# Design review: a nanobody against a DUF2624 protein

The target was a DUF2624 domain-containing protein from Bacillaceae.

Target sequence: MKIFENIINHKINNITSTELLKYSKQFKIKITNEEAVKLANHLNGRKVNIFKPNERAQLIREVAKLTSPATAKELNDLFNLFAEQ

Starting nanobody, numbered sequentially along the chain: QVQLQESGGGLVQPGGSLRLSCAASGFTFALYVMSWVRQAPGEGREWVSYILRRGGTTYYADSVKGRFTIARDNVKNTLYLLMDSLKSDDTAVYYCARAASIAIGGRSLSGYGVWGQGTQVTVSS

All structures and outcomes below were predicted by a structural model and, though plausible, have not been checked by experiment.

## 1. S101D

The substitution S101D, in the binder's CDR3, came out far behind the starting design in the prediction. The serine had rested against target Q26, whereas the aspartate variant could not be placed reliably on the target. A charge is costly to shield from water, which may have made aspartate a poor fit beside this neutral glutamine. The starting design remained the baseline.

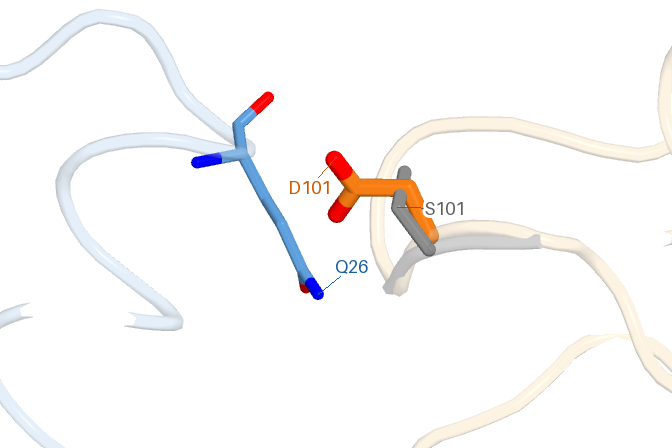
Binder S101D laid onto the earlier pose, with the old side chain in gray, the new one in orange and target Q26 in blue. Dashes in these pictures mark polar contacts in a single prediction; the discussion ignores those that don't recur across predictions.

## 2. L31F

The predicted effect of L31F, in CDR1, was strongly positive. Leucine had lain against target I8, Y23 and F82, and phenylalanine kept these partners while also reaching K11. Its larger, flat ring probably filled this hydrophobic, partly aromatic site more completely.

Elsewhere, binder Y32 gained a hydrogen bond to target Q26 and binder I102 met target L78, while binder R54 and V75 stopped packing against target Q85 and I3, respectively. L31F was carried forward.

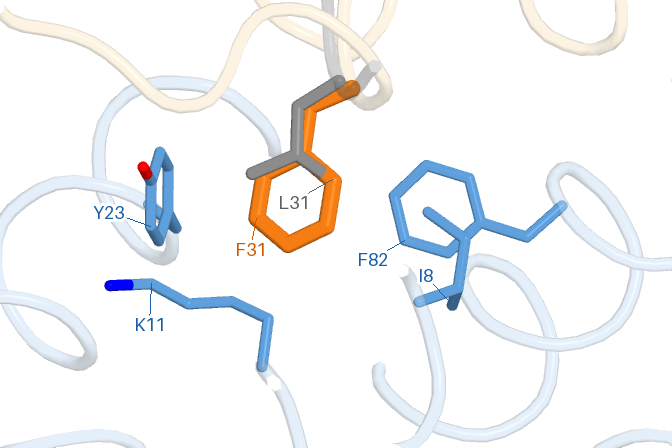
Binder L31F among target I8, K11, Y23 and F82.

## 3. F31Y

F31Y was computed to be highly unfavorable against the new baseline. Phenylalanine had sat among target I8, K11, Y23 and F82, but with tyrosine the model found no convincing binding arrangement. The two differ only by a hydroxyl, which presumably lacked either room or a hydrogen-bond partner in this site. F31 stayed.

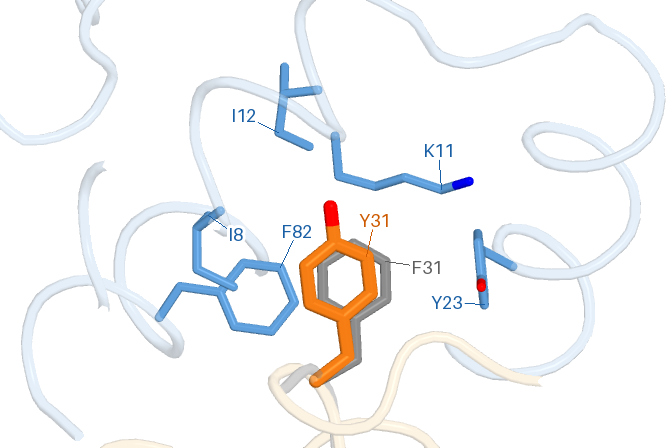
Binder F31Y laid onto the earlier pose, with target I8, K11, I12, Y23 and F82.

## 4. S101Y

Predicted binding was reduced by S101Y, and the step was not kept. Tyrosine lay against target Q26, as serine had. Contacts shifted around it: binder R53 left target L81 and bonded to the backbone of target F82, binder I102 reached that same phenylalanine, and binder R54 traded its backbone hydrogen bond with target Q85 for packing. The bulky ring may have nudged the binder, although these mixed changes did not clearly explain the loss.

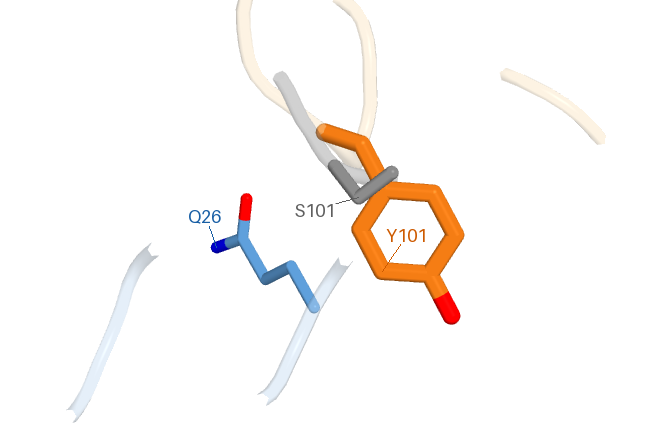
Binder S101Y beside target Q26.

## 5. R54L

R54L, in CDR2, had a strongly negative predicted effect. Arginine had formed a salt bridge with target E5, leaned on F4 and made hydrogen bonds to the target backbone at A83 and Q85. The leucine variant yielded no dependable complex. Losing the polar side chain evidently outweighed any relief from removing a positive charge near target K2, and R54 was retained.

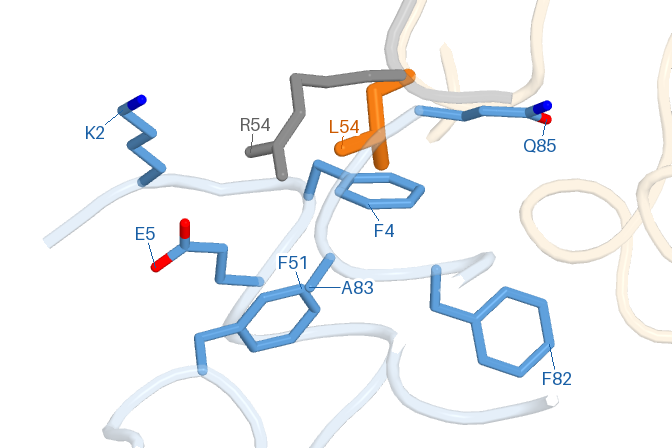
Binder R54L laid onto the earlier pose, with target residues including K2, F4, E5, A83 and Q85.

## 6. L52N

The CDR2 substitution L52N fell behind the baseline in the prediction and was dropped. Leucine had rested on Q85, the target's last residue, which asparagine only grazed. Hydrogen bonds from binder R53 to target Q85 and from binder R54 to the backbone of target A83 also disappeared. Leucine may therefore have helped to hold the target's C-terminus against the loop.

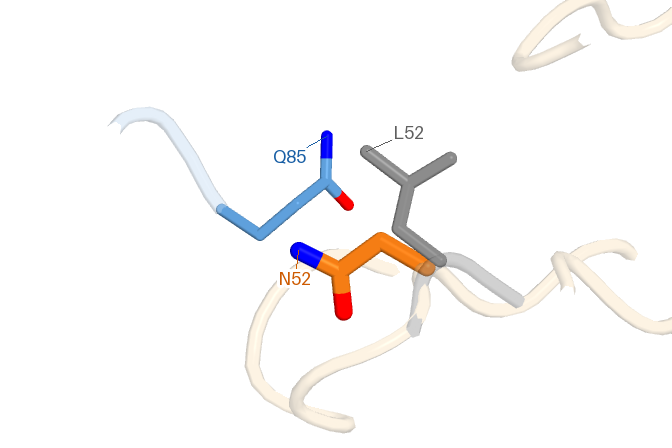
Binder L52N next to target Q85.

## 7. A30V

Predicted binding improved with A30V, in CDR1. Alanine had touched only target F4, whereas valine also reached I7 and I8 on the same helix. A small branched side chain seemed to suit this hydrophobic face, covering more of it without crowding.

Binder Y32 also settled against target Q26, while binder R54 moved away from target K2 and lost its bond to the backbone of target A83. The baseline became L31F+A30V.

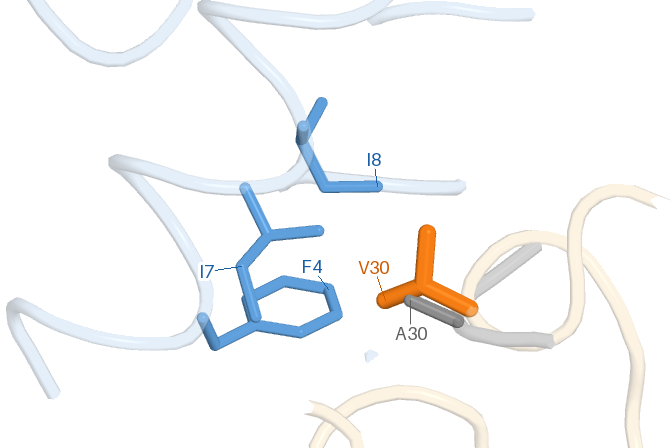
Binder A30V facing target F4, I7 and I8.

## 8. R53L

R53L, in CDR2, came out ahead in the prediction. Arginine had lain across target F4, L81 and F82 and hydrogen-bonded to Q85. Leucine kept F4 and F82, packed against Q85 and bonded to it through the backbone. A nonpolar side chain probably matched the target's phenylalanines better than a charged one.

Binder A103 picked up target L81, binder I104 met target F27, and the backbone of binder R54 bonded to target Q85. In exchange, binder L52 drew away from Q85, and target Q26 lost its packing with binder S101 and a hydrogen bond from its side chain to the backbone of binder I102. The baseline became L31F+A30V+R53L.

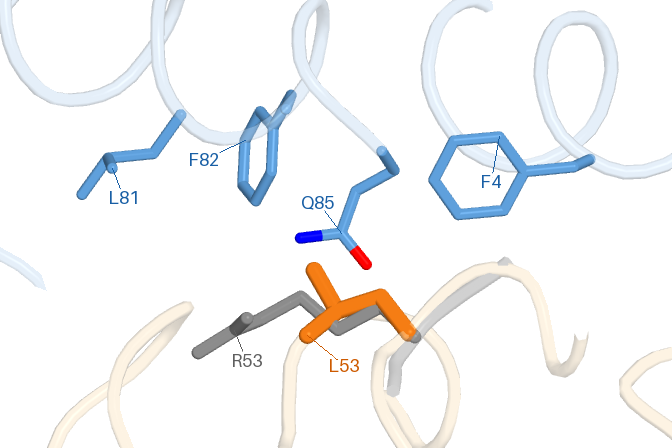
Binder R53L with target F4, L81, F82 and Q85.

## 9. A100V

Predicted binding was essentially unchanged by A100V, in CDR3. Alanine had only skimmed target Q26, and valine did no more. The position appeared too peripheral for a little extra hydrophobic surface to matter, and the baseline kept A100.

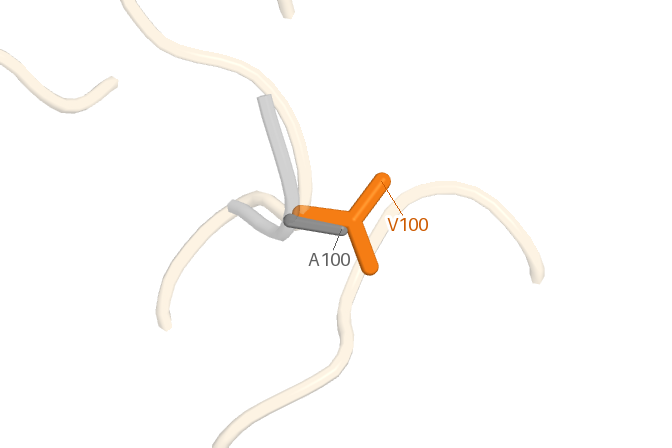
Binder A100V, with no target residue near enough to be drawn.

## 10. R54G

R54G was computed to be unfavorable and was set aside. In this baseline, arginine paired with target E5, lay against F4 and Q85, and hydrogen-bonded to the target backbone at M1 and Q85, engaging both ends of the chain. Glycine made only glancing contact with F4 and Q85. The missing salt bridge, hydrogen bonds and packing were the likely cause, though this step could not separate their contributions.

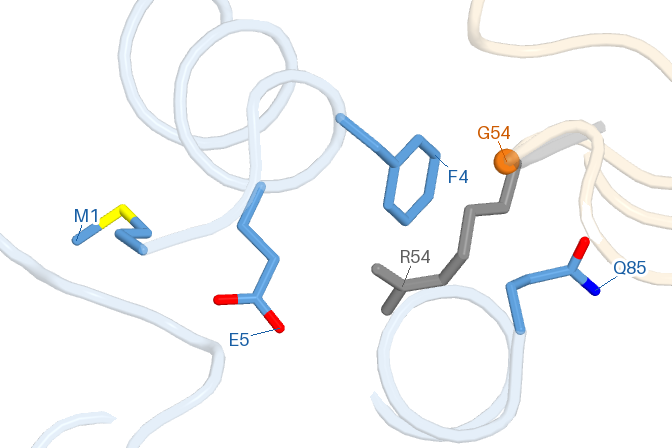
Binder R54G with target M1, F4, E5 and Q85.

## 11. A103W

The prediction put A103W, in CDR3, far behind the baseline. Alanine had fitted against target L81 and F82. Tryptophan kept L81 and reached target F27 and D77, but gave up F82. Meanwhile, binder I102 lost target Y23, and binder I104 lost target F27 and L81. The indole appeared to make its contacts by displacing the neighboring side chains, and A103 was kept.

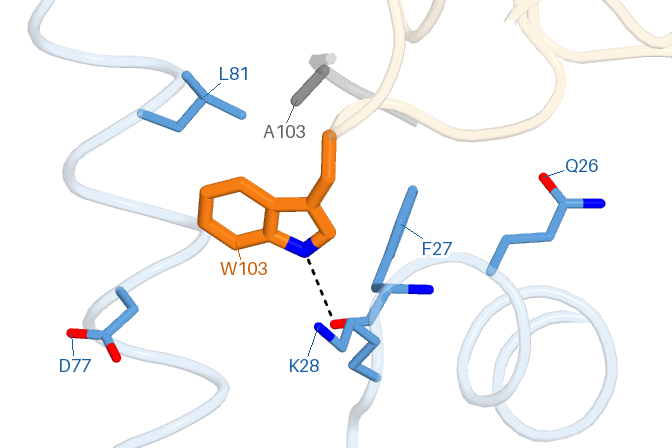
Binder A103W, with the old binder laid onto the new pose, near target Q26, F27, K28, D77 and L81.

## 12. R54L

R54L, now made on the L31F+A30V+R53L baseline, sharply reduced predicted binding. No trustworthy pose emerged once arginine's links to target M1, E5 and Q85 were removed. Leucine could in principle cover target F4, but its side chain can form neither a salt bridge nor a hydrogen bond. The exchange that had suited binder position 53 thus seemed ill matched to the more polar surroundings next door, and R54 stayed.

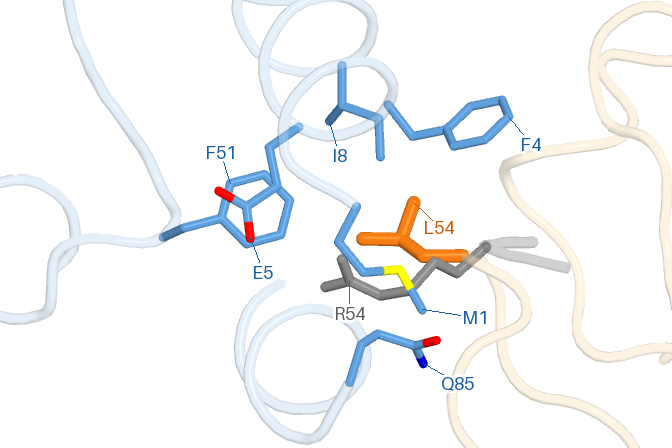
Binder R54L with target M1, F4, E5, I8, F51 and Q85.

## 13. I102F

For I102F, in CDR3, the predicted effect was large and negative. Isoleucine had packed against target Y23 and L78 while its backbone bonded to that of target Q26. Phenylalanine added target F27 and F82 but lost this bond. Binder I104 also lost target F27, and binder R54 lost a backbone hydrogen bond to target Q85. The ring was probably too bulky for the loop to stay seated, and it was not adopted.

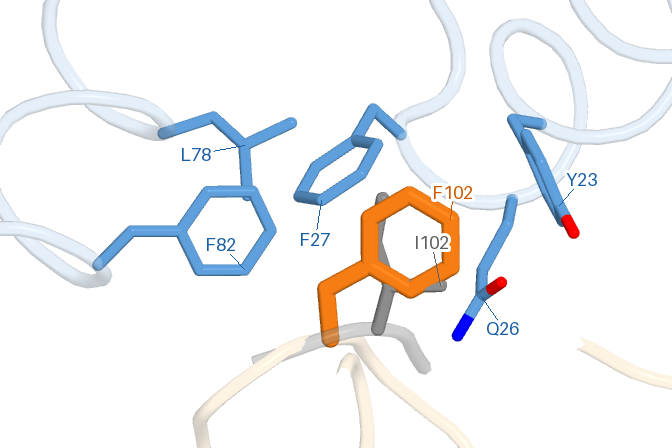
Binder I102F among target Y23, Q26, F27, L78 and F82.

## 14. I102L

I102L came out about level with the baseline in the prediction. Leucine preserved the packing against target Y23 and L78 and the backbone bond with Q26, and also touched F27. Together with the previous step, this suggested that an aliphatic side chain of this size mattered more than where it branched. With no clear gain, I102 remained.

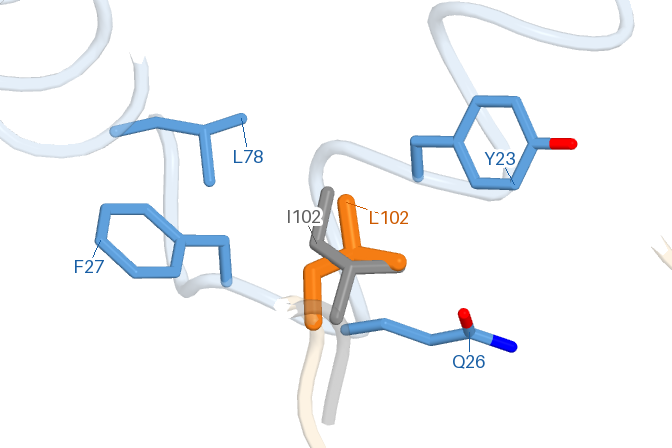
Binder I102L among target Y23, Q26, F27 and L78.

## 15. F31W

Predicted binding was greatly reduced by F31W. Like phenylalanine, tryptophan contacted target K11, Y23 and F82, but it no longer reached I8, and a new contact between binder I102 and target Q26 did not compensate. The larger ring system probably could not sit as snugly. F31 was kept, having been favored over leucine, tyrosine and tryptophan.

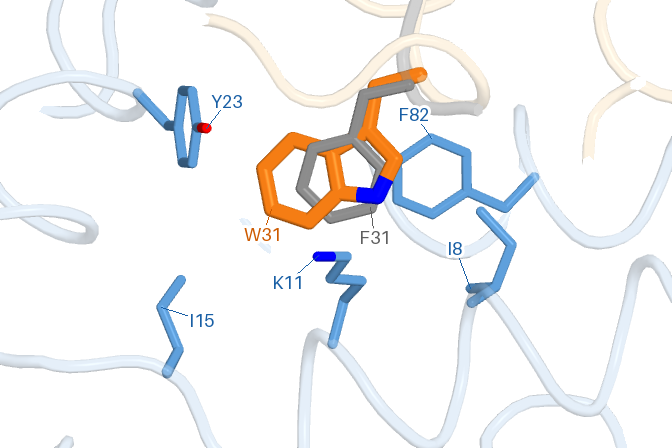
Binder F31W with target I8, K11, I15, Y23 and F82.

## 16. V30W

V30W was computed to be strongly unfavorable. Valine had nestled against target F4, I7 and I8, whereas the placement of the tryptophan variant was left uncertain. The space beside this helix apparently allowed the modest growth from alanine to valine but could not hold an indole. The baseline kept V30.

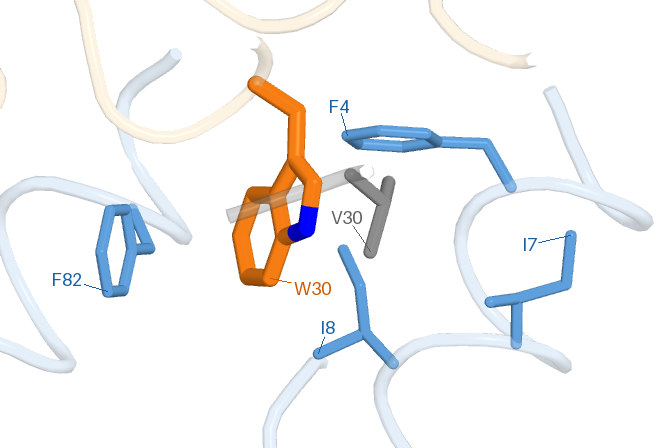
Binder V30W with target F4, I7, I8 and F82.

## 17. T28W

T28W, in CDR1, had a negative predicted effect and was not carried forward. Threonine had touched target K11 and hydrogen-bonded to Y23. Tryptophan spread over target K11, I15, E19, Y23 and F27 but lacked that bond. Binder F31 and I102 both lost contact with target Y23, picking up target F27 and Q26, respectively. The wider coverage seemingly did not repay the disturbance around the tyrosine.

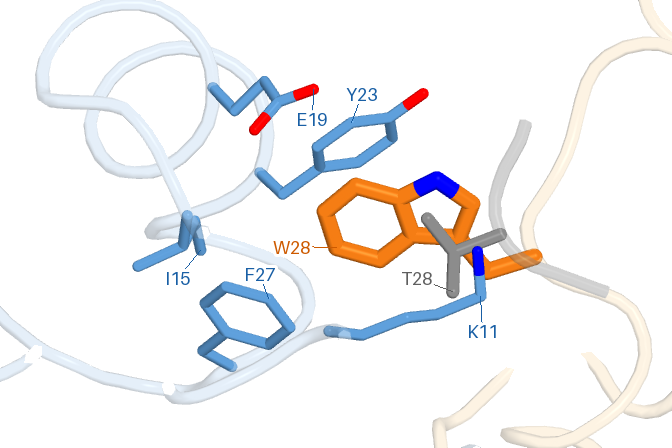
Binder T28W with target K11, I15, E19, Y23 and F27.

## 18. R54Y

With R54Y, the design fell far behind in the prediction, and the baseline stood. Arginine had engaged target M1, F4, E5 and Q85, while the tyrosine variant had no well-defined position on the target. Tyrosine can pack and donate a hydrogen bond, so the result pointed to arginine's positive charge and flexible reach as the likely requirements.

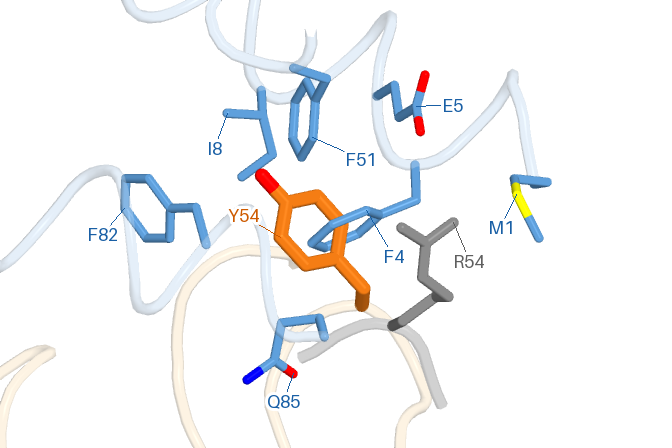
Binder R54Y laid onto the earlier pose, with target residues including M1, F4, E5 and Q85.

## 19. L53G

The computed effect of L53G was severely unfavorable, and L53 was retained. Leucine had covered target F4, F82 and Q85, and without it the model could not settle on a complex. Glycine would leave that largely hydrophobic patch uncovered and might also loosen the loop that carries binder R54.

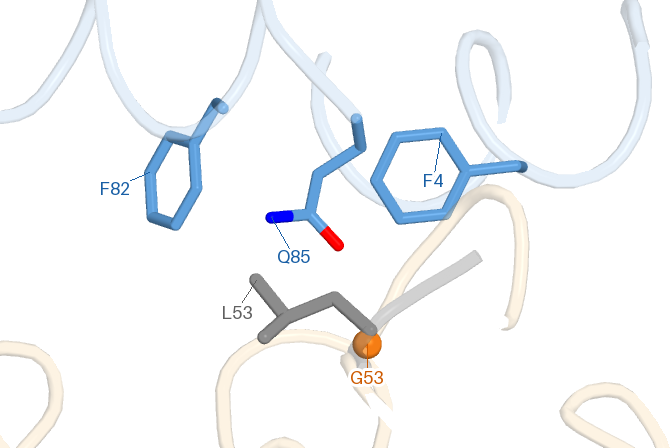
Binder L53G laid onto the earlier pose, with target F4, F82 and Q85.

## The best design

The best design was L31F+A30V+R53L. It came out far ahead of the start in the prediction, and its interface was modelled with confidence.

Final sequence: QVQLQESGGGLVQPGGSLRLSCAASGFTFVFYVMSWVRQAPGEGREWVSYILLRGGTTYYADSVKGRFTIARDNVKNTLYLLMDSLKSDDTAVYYCARAASIAIGGRSLSGYGVWGQGTQVTVSS

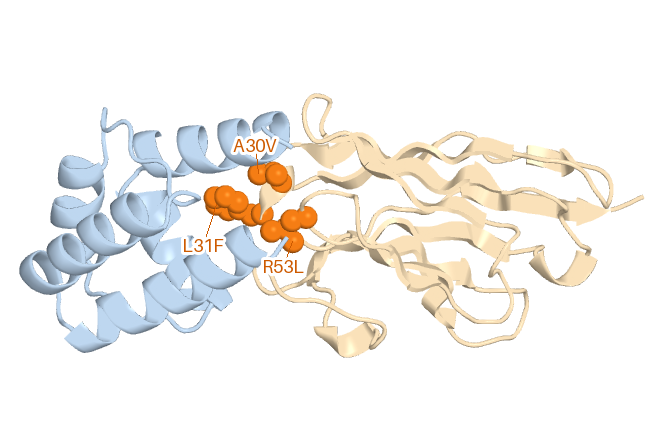
The whole final complex, with the target in pale blue, the binder in pale orange and the side chains changed by L31F+A30V+R53L as orange spheres.

## What this target wants from a binder

The predictions favored closely fitted nonpolar side chains on the target's helices. In CDR1, that meant valine at position 30 against target F4, I7 and I8, and phenylalanine at 31 among target I8, K11, Y23 and F82. In CDR2, it meant leucine at 53 over target F4 and F82. In CDR3, isoleucine or leucine at 102 suited target Y23 and L78, and a small alanine at 103 appeared to leave room for binder I104 to reach target F27 and L81.

Polar contacts were favored around this core. Binder position 54 did best with arginine, which paired with target E5 and bonded to both ends of the target chain; leucine, glycine and tyrosine all fell behind. Binder T28 hydrogen-bonded to target Y23, and binder Y32 and S101 to target Q26, although Y32, like I104, was never varied.

The predictions argued against aspartate or tyrosine at binder position 101, glycine at 53 and, on an earlier baseline, asparagine at 52. Above all, they disfavored excess bulk: tryptophan at 28, 30, 31 or 103, tyrosine at 31 and phenylalanine at 102. Larger side chains were favored only where the growth was modest and the residue kept its existing partners.